The target is a DUF6286 domain-containing protein from Streptomyces.

Target sequence: MEAGAGAGAGAGVAVRAGIDRTSAGLVLRDRAMEVPGVRSARVEVGRRRVRARALAHFRDLDEVRADLDAALHEGIRQLGLARRPALSVRVRRSAKSKG

Starting antibody Fv, numbered sequentially along each chain: VH: EVQLVESGGGLVQPGGSLRLSCAASGFTLSDYEMNWVRQAPGKGLEWVGEIQEFDPEITTHYAESVKGRFTISRDDSKNSLYLQMNSLKTEDTAVYYCARDSYATNFTDDDPPEDAPWGQGTTVTVSS VL: DIVMTQTPLSLSVTPGQPASISCKSSQSFSGPSYLFHFNWVLQKPGQSPQRLIYELSNRASGVPDRFSGSGSGTDFTLKISRVEAEDVGVYYCMQDLSSTTFGQGTKLEIK

The two are predicted to dock like this:
Amino acid sequence: MEAGAGAGAGAGVAVRAGIDRTSAGLVLRDRAMEVPGVRSARVEVGRRRVRARALAHFRDLDEVRADLDAALHEGIRQLGLARRPALSVRVRRSAKSKG
Amino acid sequence: EVQLVESGGGLVQPGGSLRLSCAASGFTLSDYEMNWVRQAPGKGLEWVGEIQEFDPEITTHYAESVKGRFTISRDDSKNSLYLQMNSLKTEDTAVYYCARDSYATNFTDDDPPEDAPWGQGTTVTVSS
Amino acid sequence: DIVMTQTPLSLSVTPGQPASISCKSSQSFSGPSYLFHFNWVLQKPGQSPQRLIYELSNRASGVPDRFSGSGSGTDFTLKISRVEAEDVGVYYCMQDLSSTTFGQGTKLEIK
């Protein structure tokens, strides 16, 4: 487990002063949801990584992934998250219900 | 220790059905994308399908070759993954593996991802 | 789906010599992303597959440093600087960016 037991915010390494990792994740999720074609998204912010998962509808997945990557990269920069956090973006086709 | 154990393979005639199980231990199965992958005798790996929790839904996706015939499900109370195979064909003959994604879907871990386990496989033979 | 094409499909190497396996994707993985969902998997004889390289170039736990992965765009390479007898098996490139797809596999044998 992480050093400093109970410190879920990660001693500031992954997040600059003024925002915790959970809040950063919600802001970035909202940015991801603005990308055309994104039906739903989850964004997790760690100390050294930002991981995004999205379900997309109707658009080409490569185009959605590129737009998500650009939007999230910009969001990370605007939030002042840890210097050069690794960004991982995974996009899947939104399946109809009755999976 | 993280482990995956497949079971339920066997001999079945074309048109028949079979249900494979994958028991997970050492981790909570619903926290990860889970996959079925198969390997026909003497052939390479072929992805069969995936299941993951994508709040608030559970989503599944399938390779075109099995779509409509195979169904992936899970039982969280038993920490187990299932593959229901219907309308089996001779080309479905393979060793079937369950495999876990390297990362939990709802958490970010700064440590390097652990080796994502594959099970030992269970053999399905579809033959007249 | 993204098609992954490996070359060569078979490799016979004298122990101590280098080996190189190429994987070409049908679509570009290059973007502003810092991470690739590009991986290498090894299946040793009689064993289940196991992860060898993750996130393009990171070695999985227990993998010797003679293994290295690299690439960009559509072209990816696995290199083994000095092949050992224990390296025999089938190597697969794999992507999980969209759906999951595997290359055809490269069988590595010792001369």

All structures here are computed, so every effect on binding is a prediction rather than a measurement.

## Mutant 1

Problem: VH Phe54 rests on target residues 40–42 and 53–55, and VL Leu97 on target Arg65. What happens with aspartate in place of Phe54 and methionine in place of Leu97?

Solution: Predicted binding is about unchanged, so the starting design remains the parent. VH Asp54 keeps target Leu55 and forms a salt bridge with Arg53, perhaps offsetting the lost packing. Methionine preserves leucine's contacts.

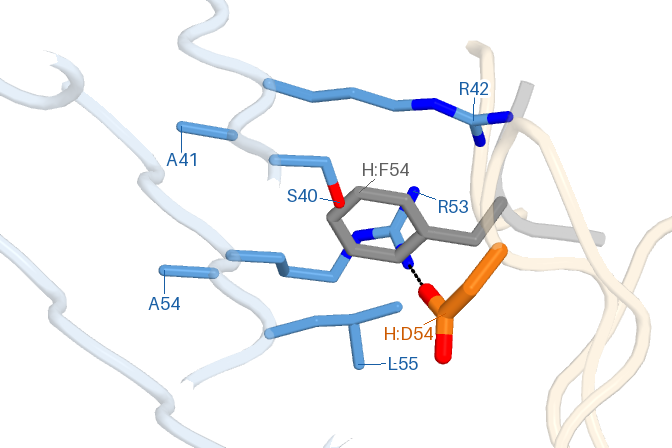
Aspartate (new, orange) in place of VH Phe54 (old, gray), with target Arg42, Arg53 and Leu55 (blue). These views use one predicted model apiece and draw its polar contacts as dashes; the discussion ignores those that don't recur across predictions.

## Mutant 2

Problem: VL His37 touches target Ser88 and Arg90, while VL Asp96 forms a salt bridge with Arg90. What follows from serine in place of His37 and alanine in place of Asp96?

Solution: The pair is predicted to improve binding and becomes the parent. Both new residues only graze the target. New packing elsewhere, VH His61 on target Arg92 and VL Pro32 on His73, may compensate.

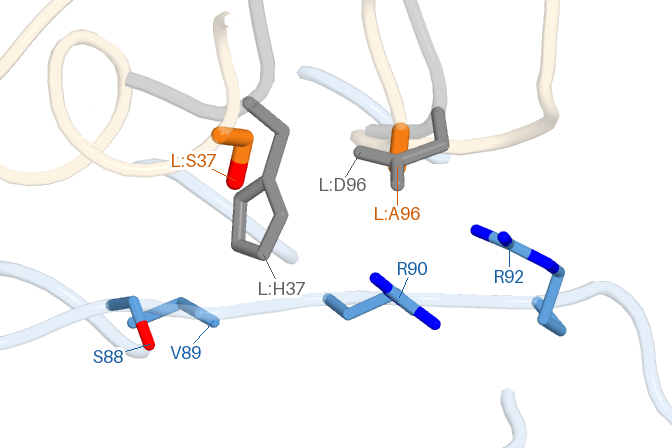
Serine in place of VL His37 and alanine in place of VL Asp96, with target Ser88, Arg90 and Arg92.

## Mutant 3

Problem: VH Asp101 pairs with target Arg90, and the VL Ser30 backbone hydrogen-bonds to Arg65. How do glycine in place of Asp101 and phenylalanine in place of Ser30 fare?

Solution: They score below the parent and are dropped. Glycine makes no lasting contact, and phenylalanine merely brushes target Asp69. The missing salt bridge is a plausible cause.

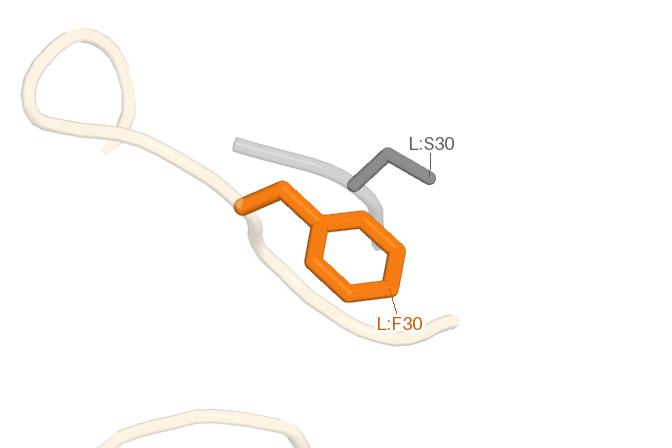
Phenylalanine in place of VL Ser30, with the parent overlaid on the mutant's pose.

## Mutant 4

Problem: VH Asp110 bonds to target Arg47 and Arg48, while VL Ser33 hydrogen-bonds to Asp69 through backbone and side chain. What about glutamate in place of Asp110 and proline in place of Ser33?

Solution: The predicted loss is large, so the parent stays. The mutant cannot be placed reliably on the target. Proline lacks serine's hydroxyl and backbone NH, and glutamate may be too long, so either could be responsible.

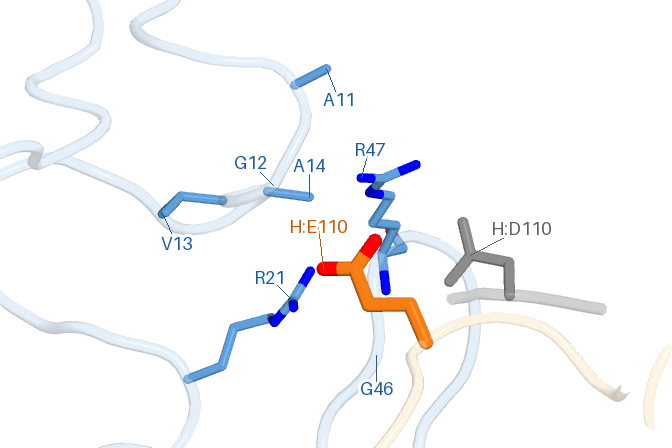
Glutamate in place of VH Asp110, overlaid on the parent's pose, with target Arg21, Gly46 and Arg47.

## Mutant 5

Problem: The VH Ala104 backbone bonds to target Arg51, and VL Leu97 lies against Arg65. What do glutamine in place of Ala104 and tryptophan in place of Leu97 do?

Solution: The pair is computed to be unfavorable and is set aside. Tryptophan keeps leucine's contacts, but glutamine loses the bond to target Arg51, which may contribute.

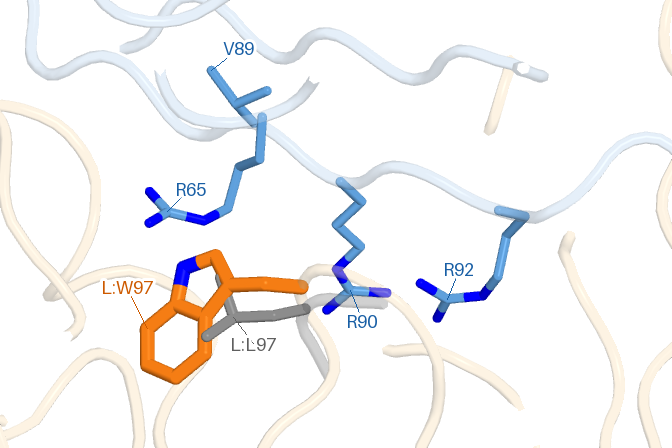
Tryptophan in place of VL Leu97, with target Arg65, Arg90 and Arg92.

## Mutant 6

Problem: VL Pro32 touches target His73, and VL Ser33 touches Asp69 and Leu87. What results from tyrosine in place of each?

Solution: This mutant is far less likely to bind, by the model, and is discarded. No dependable pose emerges. Two large rings may crowd CDR-L1 against the target helix.

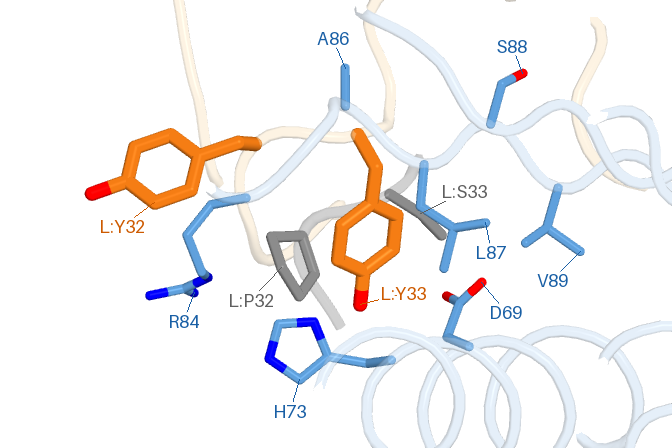
Tyrosines in place of VL Pro32 and Ser33, with target Asp69, His73 and Leu87.

## Mutant 7

Problem: VL Phe36 sits against target Ala86 and Leu87, while VL Ser37 grazes Val89. How do threonine in place of Phe36 and histidine in place of Ser37 fare?

Solution: This predicted gain becomes the parent. Threonine makes only light contact, while histidine bonds to the backbone of target Val89 and lies against Arg90. A smaller neighbor may help histidine settle along this strand.

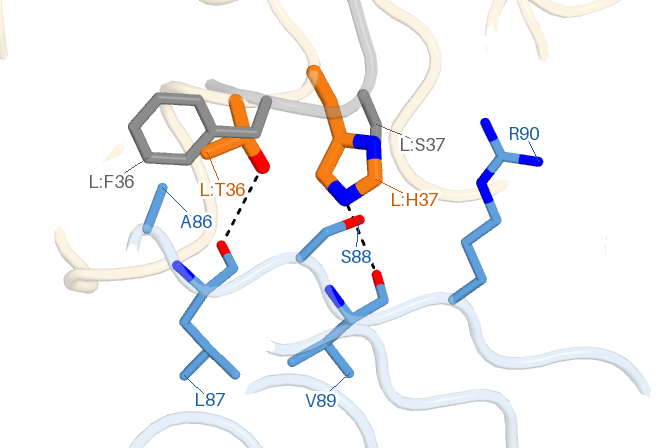
Threonine in place of VL Phe36 and histidine in place of VL Ser37, with target Ala86 through Arg90.

## Mutant 8

Problem: VH Gln52 lightly touches target Arg53, and VH Tyr103 lies against Arg49 and Arg51. What happens with glutamate in place of Gln52 and arginine in place of Tyr103?

Solution: The swaps are predicted to impair binding and are not kept. Glutamate gains a salt bridge to target Arg53, but arginine trades tyrosine's contacts for a backbone bond. Positive charge probably suits this arginine-rich surface poorly.

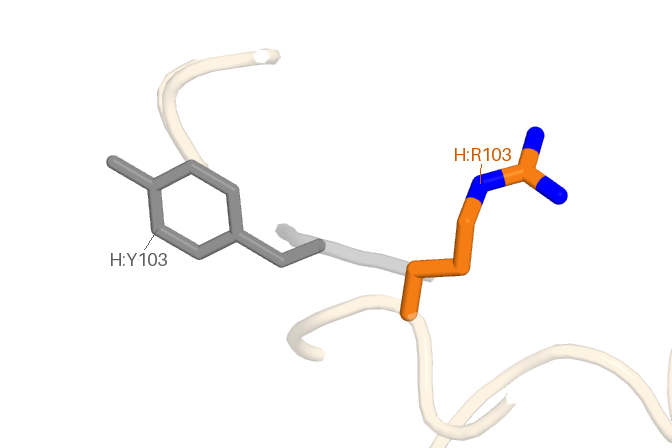
Arginine in place of VH Tyr103, with the parent overlaid on the mutant's pose.

## Mutant 9

Problem: VH Phe107 rests on target Arg51, and VH Asp111 skims Arg48 and Arg49. What about methionine in place of Phe107 and tryptophan in place of Asp111?

Solution: The mutant scores below the parent, which stays. Methionine meets target Arg49 and Arg51, and tryptophan meets Arg48 and Arg49. Losing negative charge near these arginines may outweigh the added packing.

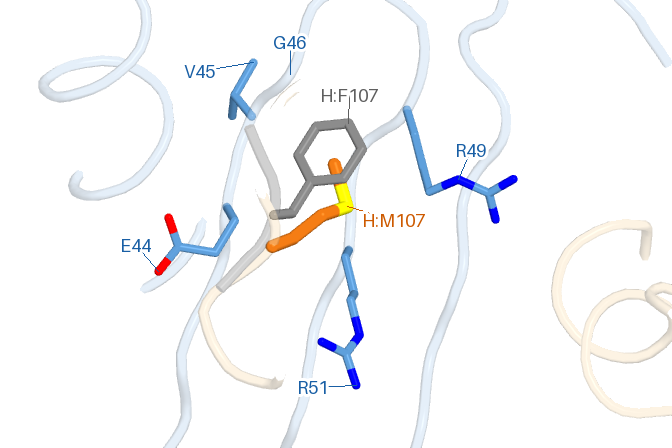
Methionine in place of VH Phe107, with target Glu44, Arg49 and Arg51.

## Mutant 10

Problem: VH Glu50 forms a salt bridge with target Arg92, while VH Asp109 has no stable partner. What follows from tryptophan in place of Glu50 and valine in place of Asp109?

Solution: A large predicted loss leaves the parent unchanged. Valine packs against target Glu44, Val45 and Arg51, but tryptophan touches Arg92 without balancing its charge, and VH Glu33 loses its bridge to Arg90. Weaker charge pairing is the likely cost.

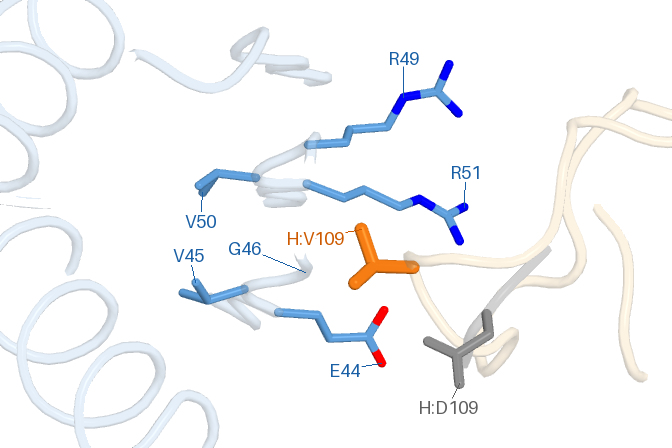
Valine in place of VH Asp109, with target Glu44, Val45 and Arg51 and the parent overlaid on the mutant's pose.

## Mutant 11

Problem: VH Phe54 covers target Arg53, Ala54 and Leu55, while VL Ala96 makes no lasting contact. What do leucine in place of Phe54 and aspartate in place of Ala96 do?

Solution: They are computed to be favorable, giving a new parent. Leucine also reaches target Ala41 and Arg42, and the aspartate backbone bonds to Arg92. VH Glu33 and VH Asp101 gain bridges to target Arg53, suggesting better seating, though neither swap can be credited alone.

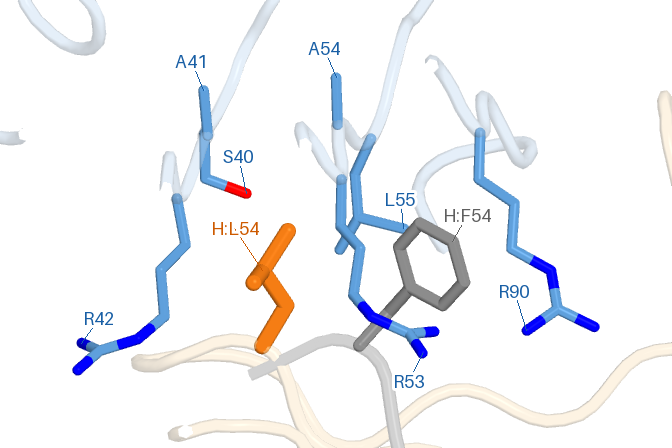
Leucine in place of VH Phe54, with target Ala41, Arg42, Arg53 and Leu55.

## Mutant 12

Problem: VH Ala104 grazes target Arg51, and VH Asn106 lies against Arg42. How do proline in place of Ala104 and serine in place of Asn106 fare?

Solution: The mutant is less likely to bind, by the model, and is dropped. Proline's backbone bonds to target Arg51, but serine scarcely reaches Arg42, and VH Glu33 loses its bridge to Arg53. CDR-H3 may fit less snugly.

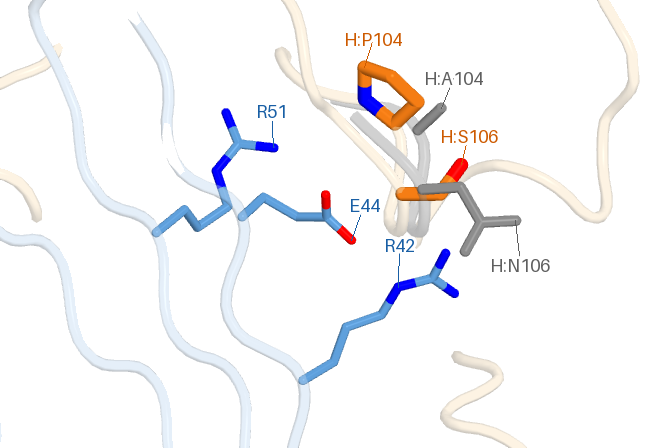
Proline in place of VH Ala104 and serine in place of VH Asn106, with target Arg42, Glu44 and Arg51.

## Mutant 13

Problem: VH Glu57 hydrogen-bonds to target Ser94 and Ala95, and the VL Leu97 backbone to Arg65 and Arg92. What results from aspartate in place of Glu57 and valine in place of Leu97?

Solution: These conservative swaps are predicted to impair binding sharply, so the parent stands. Aspartate exchanges its hydrogen bonds for a bridge to target Lys96, and valine loses the backbone bond to Arg65. Side-chain reach may matter at either site.

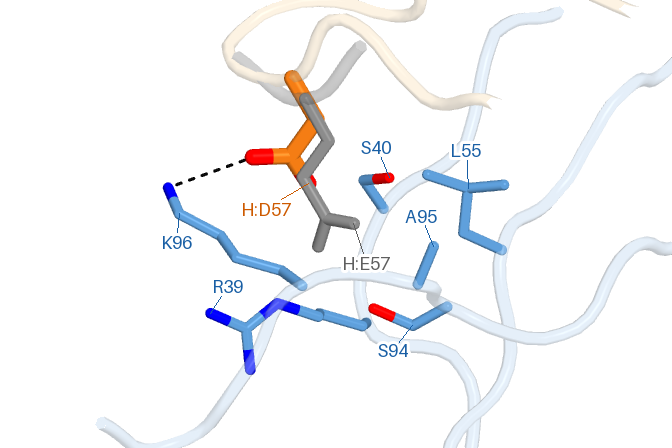
Aspartate in place of VH Glu57, with target Leu55, Ser94, Ala95 and Lys96.

## Mutant 14

Problem: VL Ser98 skims target Arg65 and Arg92, and VL Thr100 skims Arg90. What about glutamine in place of Ser98 and aspartate in place of Thr100?

Solution: The result is a predicted loss, and neither is kept. Glutamine bonds to target Asp62, while aspartate only grazes Arg92. VL Thr36 and VL Asp96 lose hydrogen bonds to the target, possibly because the loops shift.

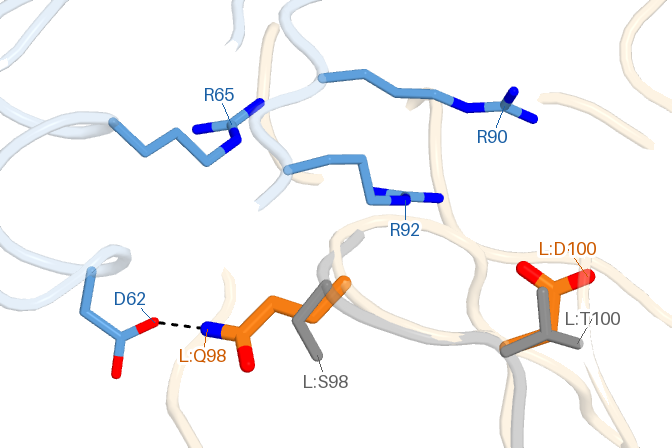
Glutamine in place of VL Ser98 and aspartate in place of VL Thr100, with target Asp62, Arg65, Arg90 and Arg92.

## Mutant 15

Problem: VH Thr108 brushes target Glu44 and Gly46, and VL Leu97 rests on Arg65. What happens with alanine in place of Thr108 and lysine in place of Leu97?

Solution: The pair scores below the parent and is set aside. Alanine packs against target Glu44 and Val45, but lysine brings positive charge beside Arg65, probably causing repulsion.

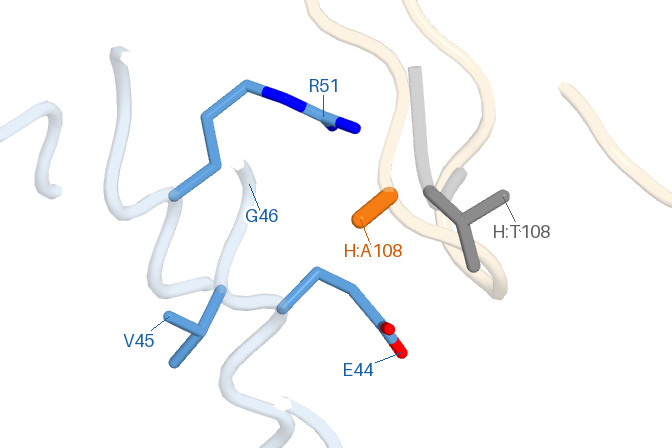
Alanine in place of VH Thr108, with target Glu44, Val45 and Gly46.

## What the predictions favor

The best design overall is mutant 11: VH: EVQLVESGGGLVQPGGSLRLSCAASGFTLSDYEMNWVRQAPGKGLEWVGEIQELDPEITTHYAESVKGRFTISRDDSKNSLYLQMNSLKTEDTAVYYCARDSYATNFTDDDPPEDAPWGQGTTVTVSS VL: DIVMTQTPLSLSVTPGQPASISCKSSQSFSGPSYLTHFNWVLQKPGQSPQRLIYELSNRASGVPDRFSGSGSGTDFTLKISRVEAEDVGVYYCMQDLSSTTFGQGTKLEIK

It scores far above the start, with a confidently modeled interface. Since VL His37 and VL Asp96 both return, its only net changes are leucine in place of VH Phe54 and threonine in place of VL Phe36.

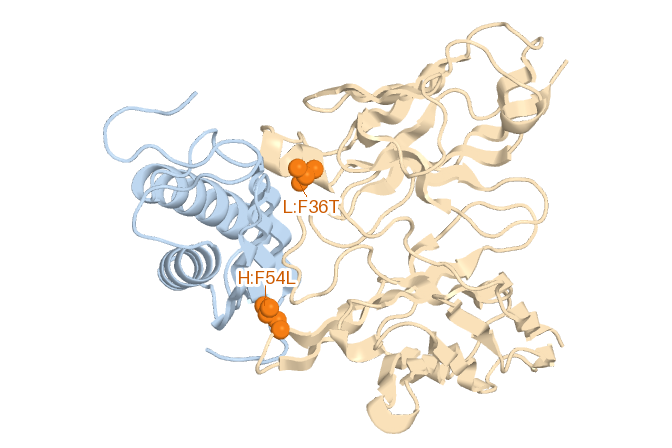
The final complex, with the target pale blue, the binder pale orange and side chains that differ from the start as orange spheres.

The predictions favor well-placed acids facing the target's arginines: VH Glu33 and VH Asp101 at Arg53 and Arg90, VH Glu50 at Arg92, VH Asp110 at Arg47, and VL Glu55 at Arg49. Packing comes from VH Leu54 on the target strands, VH Tyr103 on Arg51 and VL Leu97 on Arg65. Polar VL Ser33, Thr36 and His37 supply hydrogen bonds to target Asp69, Ser88 and Val89, while VH Glu57 has the length to reach Ser94 and Ala95.

Because the swaps come in pairs, single-position lessons remain inferences. The predictions argue against removing the VH acids, adding positive charge near target arginines, putting proline or a bulky ring at VL position 33, and shortening VH Glu57 and VL Leu97 together.